The target is a VOC domain-containing protein from Trifolium.

Target sequence: MDNPILIFKRGLLVEPSKINDAVAFYKHVFIADEVPPPTFAAAELKIYDFHYLIMPLPSHMSINDDEGDIRMIAIIQFGNNAAGVQRAIRAGAVLEQVEGNIAAMYPGIPMWKIRDPFGYSWYIGKSTAGPSTFNLPTPTHGSL

Starting binder sequence: GDLTPEEFKREGEAAFDALDPDEKSKTFVEKLPKNPKGNPRYLVIKVERLDDGTLVAPISVEIPGRPPIPLYVLERIN

Computed backbone of the complex, before any changes:
């Protein structure tokens, strides 16, 4: 058997003093599992098959919003997505309008956008696995 | 435009393939299109071979004069 296993992990830079809060937030909001991280990361979280590395933000570094790929996370679809969005809002996240160009990249998938307390934006696709009972704003759709 | 997550993954895979079997580590650098503010950017992929043969590659975007911004880590486990 010569087929290697590839694992693609997303890095999240978090102020060192807020790392424990970030881990707790993501475990609460996304039901993330904490797994042993590599030596260069403070924590590793797994949400289904998606891996996230929590890494300390170096002193004197700031994350510039015009570097959008640093702050934008791929769409996450999991069971009871609306409950996850509601947990996020109750834990301090802010519901935002999905940009039209982002919505257009995923046609037919309504989504919410949240900005977490650590500055990252998450695009959460509405699950078709079960009805949503939460009163959330209608997701925004854009065009290409 | 900017690279998609899949394109970043492919660059990491290409970097893995470019590491010679006897090399422990290597850094690959590619110039990226400037961001909307006109800052030059570089894709930096630092490949390391672990003792068990696993390849690990942090994939960063670097802007001259700023600390690296790690976006992804690719691992290849046999």
């Amino acid at each position: 058997m010569d087929n290697p296993i590839l694992i693609f992990k997303r890095g999240l830079l978090v102020e060192p003093s807020k790392i424990n809060d970030a881990v707790a937030f993501y475990k609460h909001v996304f039901i993330a599992d904490e797994v042993p991280p590599p030596t260069f990361a403070a924590a590793e979280l797994k949400i289904y098959d998606f891996h996230y590395l929590i890494m300390p933000l170096p002193s004197h570094m700031s994350i510039n919003d015009d570097e959008g790929d640093i702050r934008m996370i791929a769409i996450i679809q999991f069971g009871n997505n609306a409950a996850g969005v509601q947990r996020a809002i109750r834990a301090g996240a802010v519901l935002e309008q999905v940009e039209g160009n982002i919505a257009a990249m995923y046609p037919g998938i309504p989504m919410w956008k949240i900005r977490d307390p650590f500055g990252y934006s998450w695009y959460i696709g509405k699950s078709t696995a079960g009805p949503s009972t939460f009163n959330l704003p209608t997701p925004t759709h854009g065009s290409l | 435009g900017d690279l998609t997550p899949e394109e970043f993954k492919r660059e990491g895979e290409a970097a893995f393939d470019a590491l010679d079997p006897d090399e422990k580590s290597k850094t690959f650098v590619e110039k990226l299109p400037k961001n909307p503010k006109g800052n030059p950017r570089y894709l930096v992929i630092k490949v390391e071979r672990l003792d068990d043969g696993t390849l690990v590659a942090p994939i960063s975007v670097e802007i001259p004069g700023r600390p690296p911004i790690p976006l992804y880590v690719l691992e290849r486990i046999n």

All structures and binding changes here are computed predictions for each variant, not measurements.

## Mutant 1: Lys37Glu

Q: With the starting binder as the template, loop residue Lys37 rests against the target's Asp66 and forms a salt bridge with it. How does Lys37Glu affect predicted binding?

A: Negative, and strongly so. The mutant cannot be placed on the target with confidence. Reversing the charge probably turns an attraction to Asp66 into repulsion.

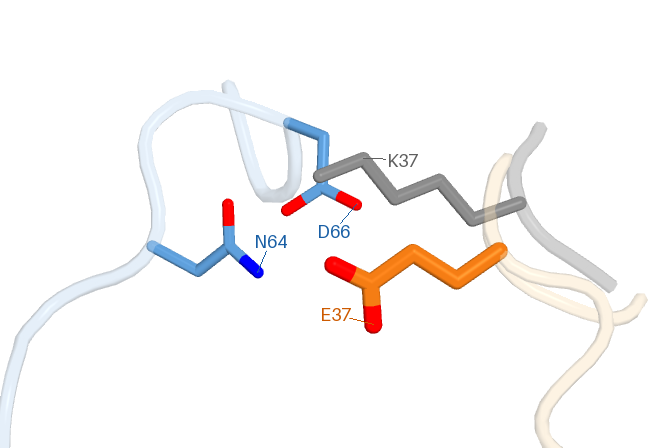
Lys37Glu, laid onto the template's pose, is shown by the target's Asn64 and Asp66, with the old side chain gray, the new one orange and target residues blue. Throughout, dashed lines are the polar contacts of just the one model drawn; the text follows the consensus of the predictions, so the two can differ.

## Mutant 2: Leu71Gln

Q: Leu71, in the binder's fourth strand, makes a backbone hydrogen bond with the target's Gly11 and lies against its Asp69 and Ile70. Is there any binding benefit from Leu71Gln?

A: None. It is a major predicted liability, leaving no reliable bound arrangement. Glutamine can make the same backbone bond, so the loss of leucine's nonpolar shape is the likelier cause.

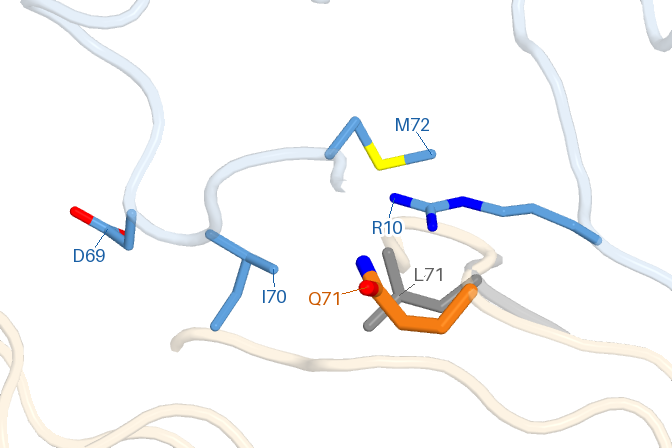
Leu71Gln is shown with the target's Arg10, Asp69, Ile70 and Met72.

## Mutant 3: Leu71Ala and Glu75Ile

Q: Besides Leu71 and its contacts with the target's Gly11, Asp69 and Ile70, the fourth strand carries Glu75, which bonds backbone to backbone with the target's Ile7 and forms a salt bridge with its Lys9. Do Leu71Ala and Glu75Ile make the association less stable?

A: Yes, it is predicted to be far less stable, and the binder's position becomes uncertain. Alanine removes most of leucine's bulk, while isoleucine cannot form a salt bridge. Either or both could be responsible.

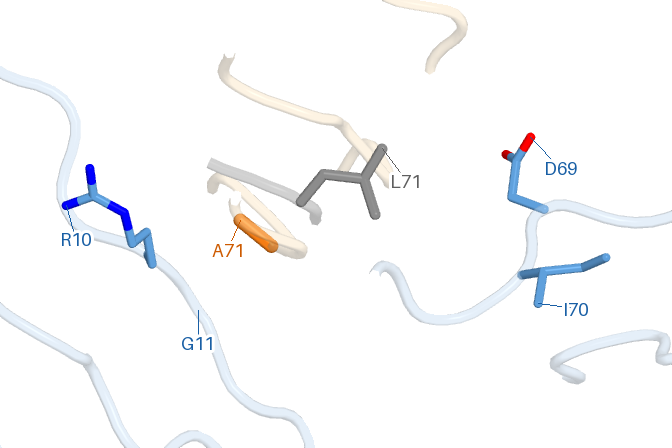
Leu71Ala is shown with the target's Arg10, Gly11, Asp69 and Ile70.

## Mutant 4: Pro70Gly and Leu71Ser

Q: The binder's Pro70 sits against the target's Leu13 and Met55, just before Leu71 meets Gly11, Asp69 and Ile70. What do Pro70Gly and Leu71Ser do to predicted binding?

A: The effect is strongly negative. Gly70 only grazes the target's Gly11, and Ser71 keeps just the backbone bond. The binder shifts: its Pro5 and Phe8 reach the target's Phe8, and its Pro68 reaches Leu13. These gains apparently cannot make up for stripping two neighboring nonpolar side chains, whose separate shares are unknown.

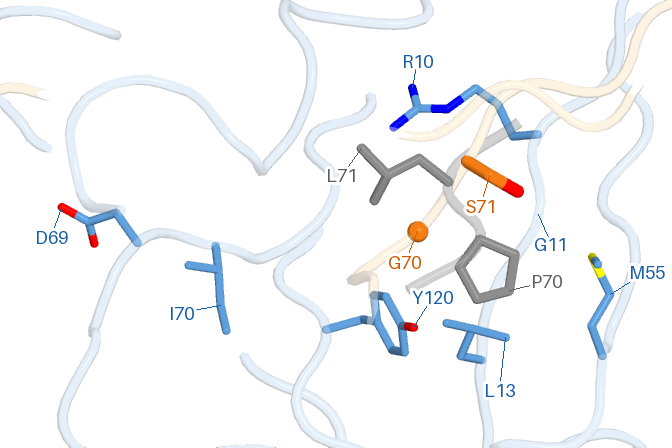
Pro70Gly and Leu71Ser are shown with target residues including Gly11, Leu13, Met55, Asp69 and Ile70.

## Mutant 5: Pro67Tyr and Val73Asp

Q: The binder's loop residue Pro67 touches the target's Met61. Val73, in the fourth strand, pairs with the backbone of the target's Lys9 and nestles against Phe40 and Leu53. Does binding gain anything from Pro67Tyr with Val73Asp?

A: No, the pair is a severe predicted liability, and no trustworthy complex emerges. Pressing a charged aspartate against two hydrophobic residues is a plausible cause, though the tyrosine may contribute.

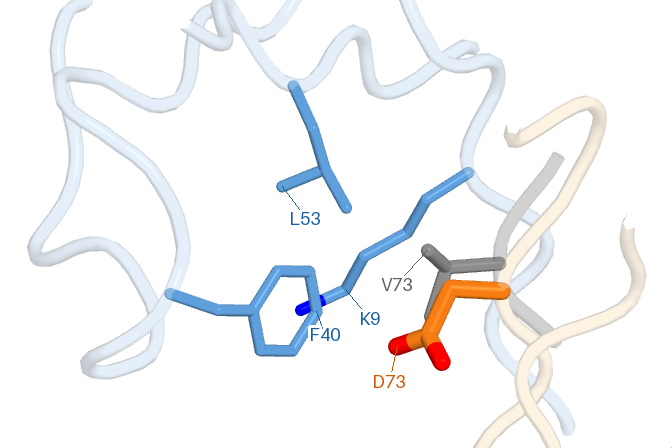
Val73Asp is shown with the target's Lys9, Phe40 and Leu53.

## Mutant 6: Asn78Gln

Q: Asn78, the binder's last residue, just brushes the target's Pro4. Does Asn78Gln destabilize the association?

A: No, predicted stability is about the same, and the template is kept. Gln78 makes no lasting contact, and the binder's Ile63 loses touch with the target's Glu67. Neither original contact seems to matter much.

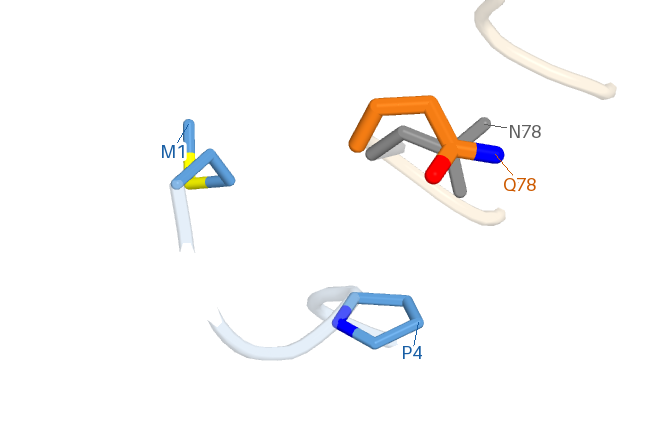
Asn78Gln is shown with the target's Met1 and Pro4.

## Mutant 7: Val61Met

Q: Val61, in the binder's third strand, makes only glancing contact with the target's Asp69. What is the effect of Val61Met on predicted binding?

A: Negative. Met61 now lies against Asp69, and the binder's Arg66 reaches the target's Glu67, so added contact does not guarantee improvement. The contacts leave the decline unexplained, although valine's branched side chain may support the strand better.

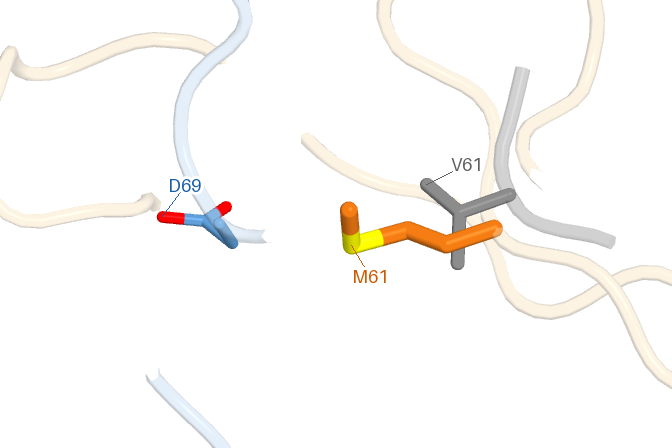
Val61Met is shown with the target's Asp69.

## Mutant 8: Pro67Glu

Q: The binder's Pro67 leans on Met61 in a target loop. Is there any binding benefit from Pro67Glu alone?

A: Yes, a large predicted benefit, and this mutant becomes the template. The binder's Glu67 rests on the target's Pro58, hydrogen bonds to both the side chain and backbone of Ser59, and bonds to His60 through its own backbone. The binder's Asn35, Pro36 and Lys37 also gain contacts with the target's Asp69, Gly68 and Glu67, respectively. Glutamate offers a carboxylate and a backbone NH, both absent from proline, which probably let it grip this loop.

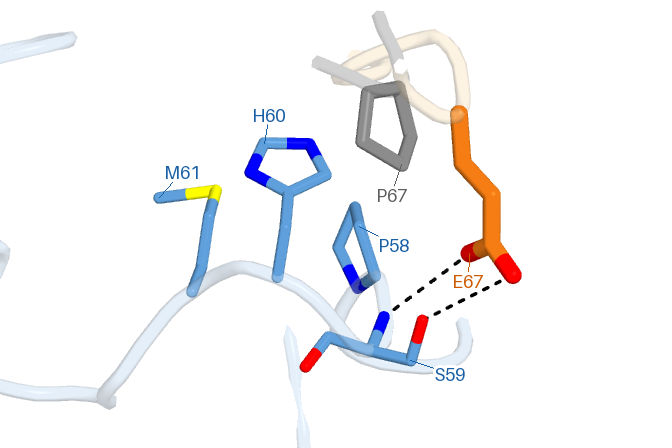
Pro67Glu is shown with the target's Pro58, Ser59, His60 and Met61.

## Mutant 9: Arg66Lys

Q: In the new template, loop residue Arg66 lies against the target's His60 and forms a salt bridge with the target's Glu67. Does Arg66Lys make the association less stable?

A: No, computed stability hardly changes, and arginine stays. Lys66 keeps the His60 contact but loses the salt bridge, suggesting that this charge pair adds little.

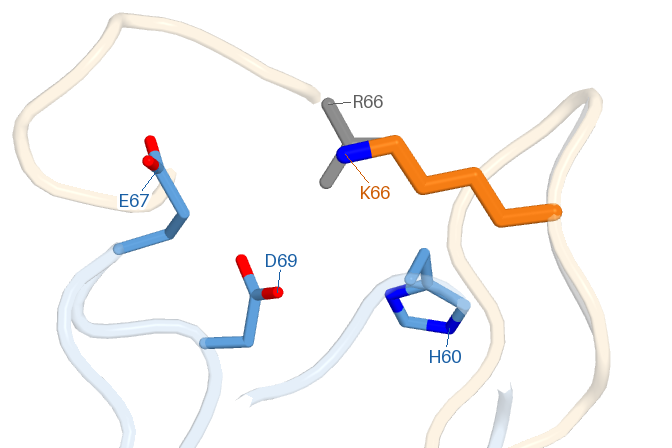
Arg66Lys is shown with the target's His60, Glu67 and Asp69.

## Mutant 10: Leu71Asn

Q: The binder's Leu71 now touches the target's Ile70 and retains its backbone bond with Gly11. How does Leu71Asn affect predicted binding?

A: Very negatively. Asn71 keeps the backbone bond but gives up Ile70. The binder's Ile69 gains the target's Leu13, while its Pro36, Arg41 and Arg66 lose contacts with Gly68, Asp69 and His60. A shorter, polar side chain probably fills leucine's place poorly, loosening the surrounding loops.

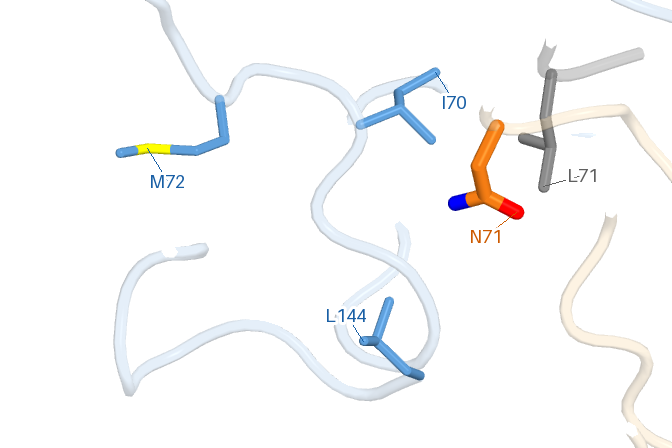
Leu71Asn is shown with the target's Ile70, Met72 and Leu144.

## Mutant 11: Glu67Arg

Q: The binder's Glu67 touches the target's Pro58 and hydrogen bonds with Ser59 and His60. Does Glu67Arg bring any binding benefit?

A: None. It is predicted to be a serious liability. Arg67 retains only the Pro58 contact, the binder moves, and its residues 35 to 37 lose their recently gained contacts. Arginine's side chain donates hydrogen bonds where glutamate's accepts them, so the target's Ser59 likely needs an acceptor.

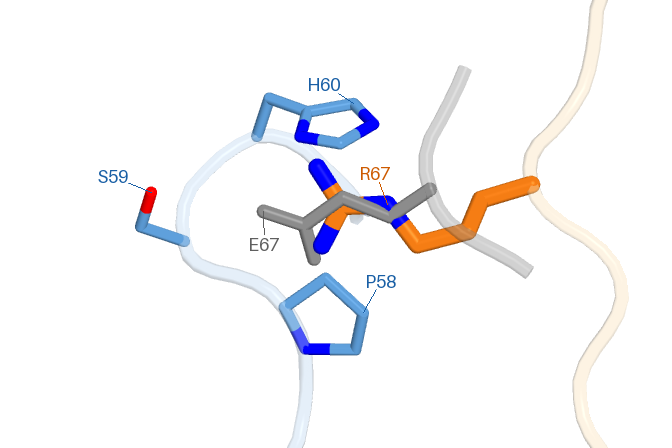
Glu67Arg is shown with the target's Pro58, Ser59 and His60.

## Mutant 12: Leu71Ile

Q: The binder's Leu71 contacts the target's Gly11 and Ile70. Does swapping it for its isomer, Leu71Ile, destabilize the association?

A: Yes, the modelled association is much less stable. The Gly11 bond survives, but the Ile70 contact goes and the binder shifts. Its Asn35 and Arg41 let go of the target's Asp69, and its Pro36 leaves Gly68. Hydrophobicity alone seems insufficient: isoleucine branches closer to the backbone and probably fits differently.

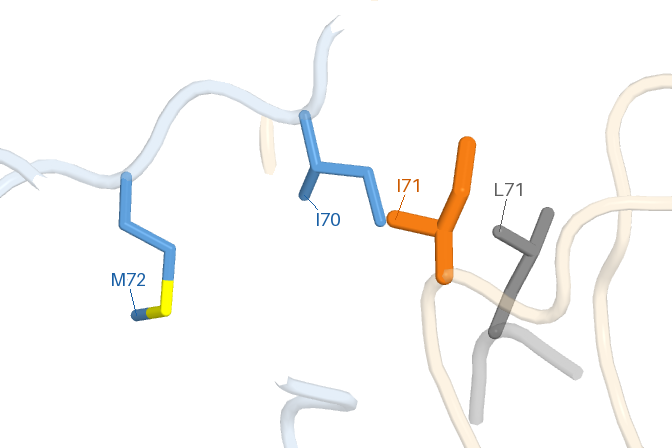
Leu71Ile is shown with the target's Ile70 and Met72.

## Mutant 13: Pro68Lys

Q: Pro68, in the binder's loop, scarcely reaches the target's Pro58. What does Pro68Lys do to predicted binding?

A: Harm, and a great deal of it. Lys68 finds no consistent partner. The binder repositions, bringing its Ile69 and Pro70 against the target's Leu13 and Phe40, while its Asn35, Arg41 and Ile63 lose contact with Asp69. Proline's rigid ring may hold the loop in shape despite touching so little.

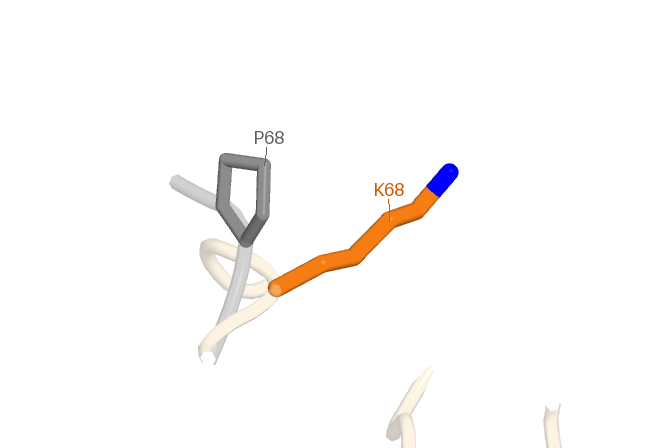
Pro68Lys is shown, with no target residue close enough to be drawn.

## Mutant 14: Asp2Asn and Arg66Leu

Q: Near the binder's N-terminus, Asp2 grazes the target's Arg71. The binder's Arg66 touches the target's His60 and pairs with the target's Glu67. Is there any binding benefit from Asp2Asn with Arg66Leu?

A: Yes, a clear predicted benefit, and both replacements enter the template. Asn2 has no regular contact, while Leu66 rests on His60 without the salt bridge. The binder shifts, and its residues 35 to 37 shed some contacts. Leucine may suit the histidine ring better than a long, charged side chain does, but the contacts do not explain the gain, and neither replacement is tested alone.

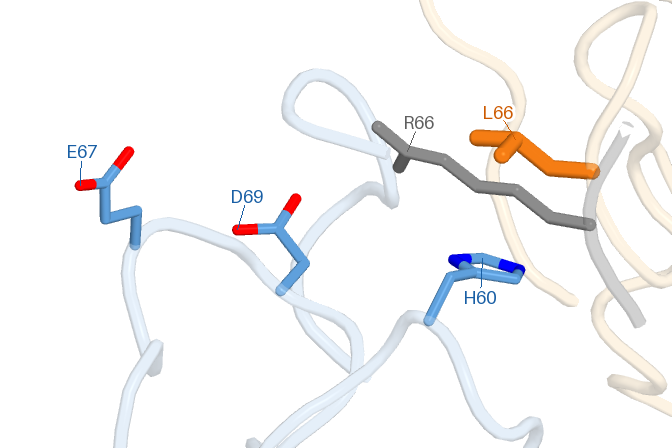
Arg66Leu is shown with the target's His60, Glu67 and Asp69.

## Mutant 15: Glu6Ala

Q: Glu6, in the binder's first helix, has no persistent contact with the target. Does Glu6Ala make the association less stable?

A: No, expected stability is about the same, and the template is unchanged. Ala6 also stays clear of the target, and both residues suit a helix, which probably explains the tolerance.

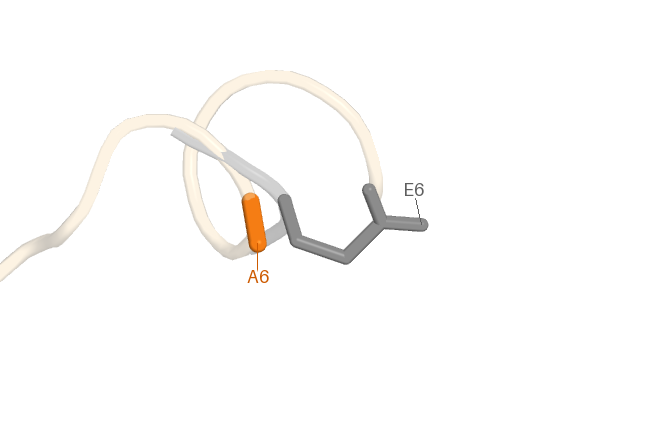
Glu6Ala is shown, with no target residue near enough to appear.

## Mutant 16: Leu71Lys

Q: In the current template, Leu71's only steady contact is its backbone bond with the target's Gly11. What is the effect of Leu71Lys on predicted binding?

A: Negative, so leucine stays. Lys71 keeps that bond and adds one to the backbone of the target's Glu67. The contacts do not account for the decline, but leucine's shape may also support the binder's own structure.

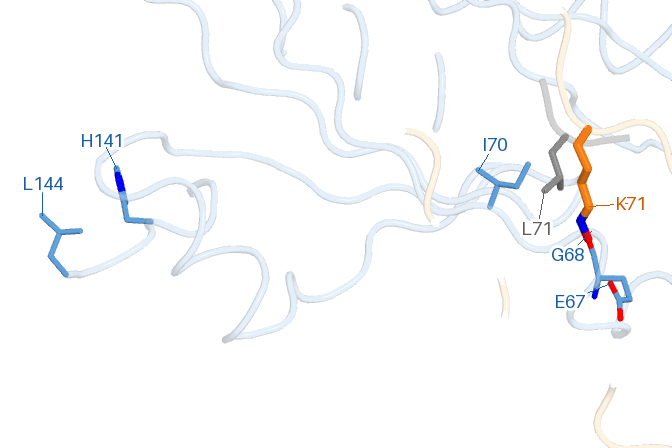
Leu71Lys is shown with the target's Glu67, Gly68, Ile70, His141 and Leu144.

## What the predictions favor

The best design is mutant 14, carrying Asp2Asn, Arg66Leu and Pro67Glu. Its interface is modelled with confidence, and it is predicted to bind far better than the starting binder.

Final binder sequence: GNLTPEEFKREGEAAFDALDPDEKSKTFVEKLPKNPKGNPRYLVIKVERLDDGTLVAPISVEIPGLEPIPLYVLERIN

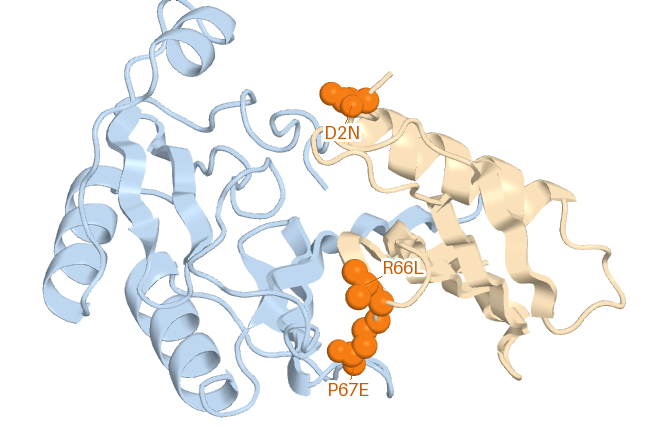
The final complex is shown with the target pale blue, the binder pale orange and side chains that differ from the start as orange spheres.

The predictions favor a binder strand that pairs with the target's, with backbone bonds from binder positions 71, 73, 75 and 77 to the target's Gly11, Lys9, Ile7 and Ile5. Leucine is preferred at 71 over every alternative tried. The binder's nonpolar Pro70 covers Leu13 and Met55, Val73 covers Phe40 and Leu53, and Glu75 forms a salt bridge with the target's Lys9, although these three are changed only alongside other residues. The binder's Tyr72, Leu74 and first helix, all unaltered where they touch, cover the target's Leu6 and Phe8.

At the target loop spanning Pro58 to Met61, the predictions favor a hydrogen bond acceptor, glutamate, at binder position 67, with proline at 68. Position 66 needs no positive charge, and leucine there accompanies a gain. Lysine suits binder position 37, near the target's acidic Asp66 and Glu67, while positions 6 and 78 tolerate the replacements tried. The changes to avoid in the binder are reversing the charge at 37 or 67, replacing Leu71, putting methionine at 61 or lysine at 68, and probably burying a charge at 73.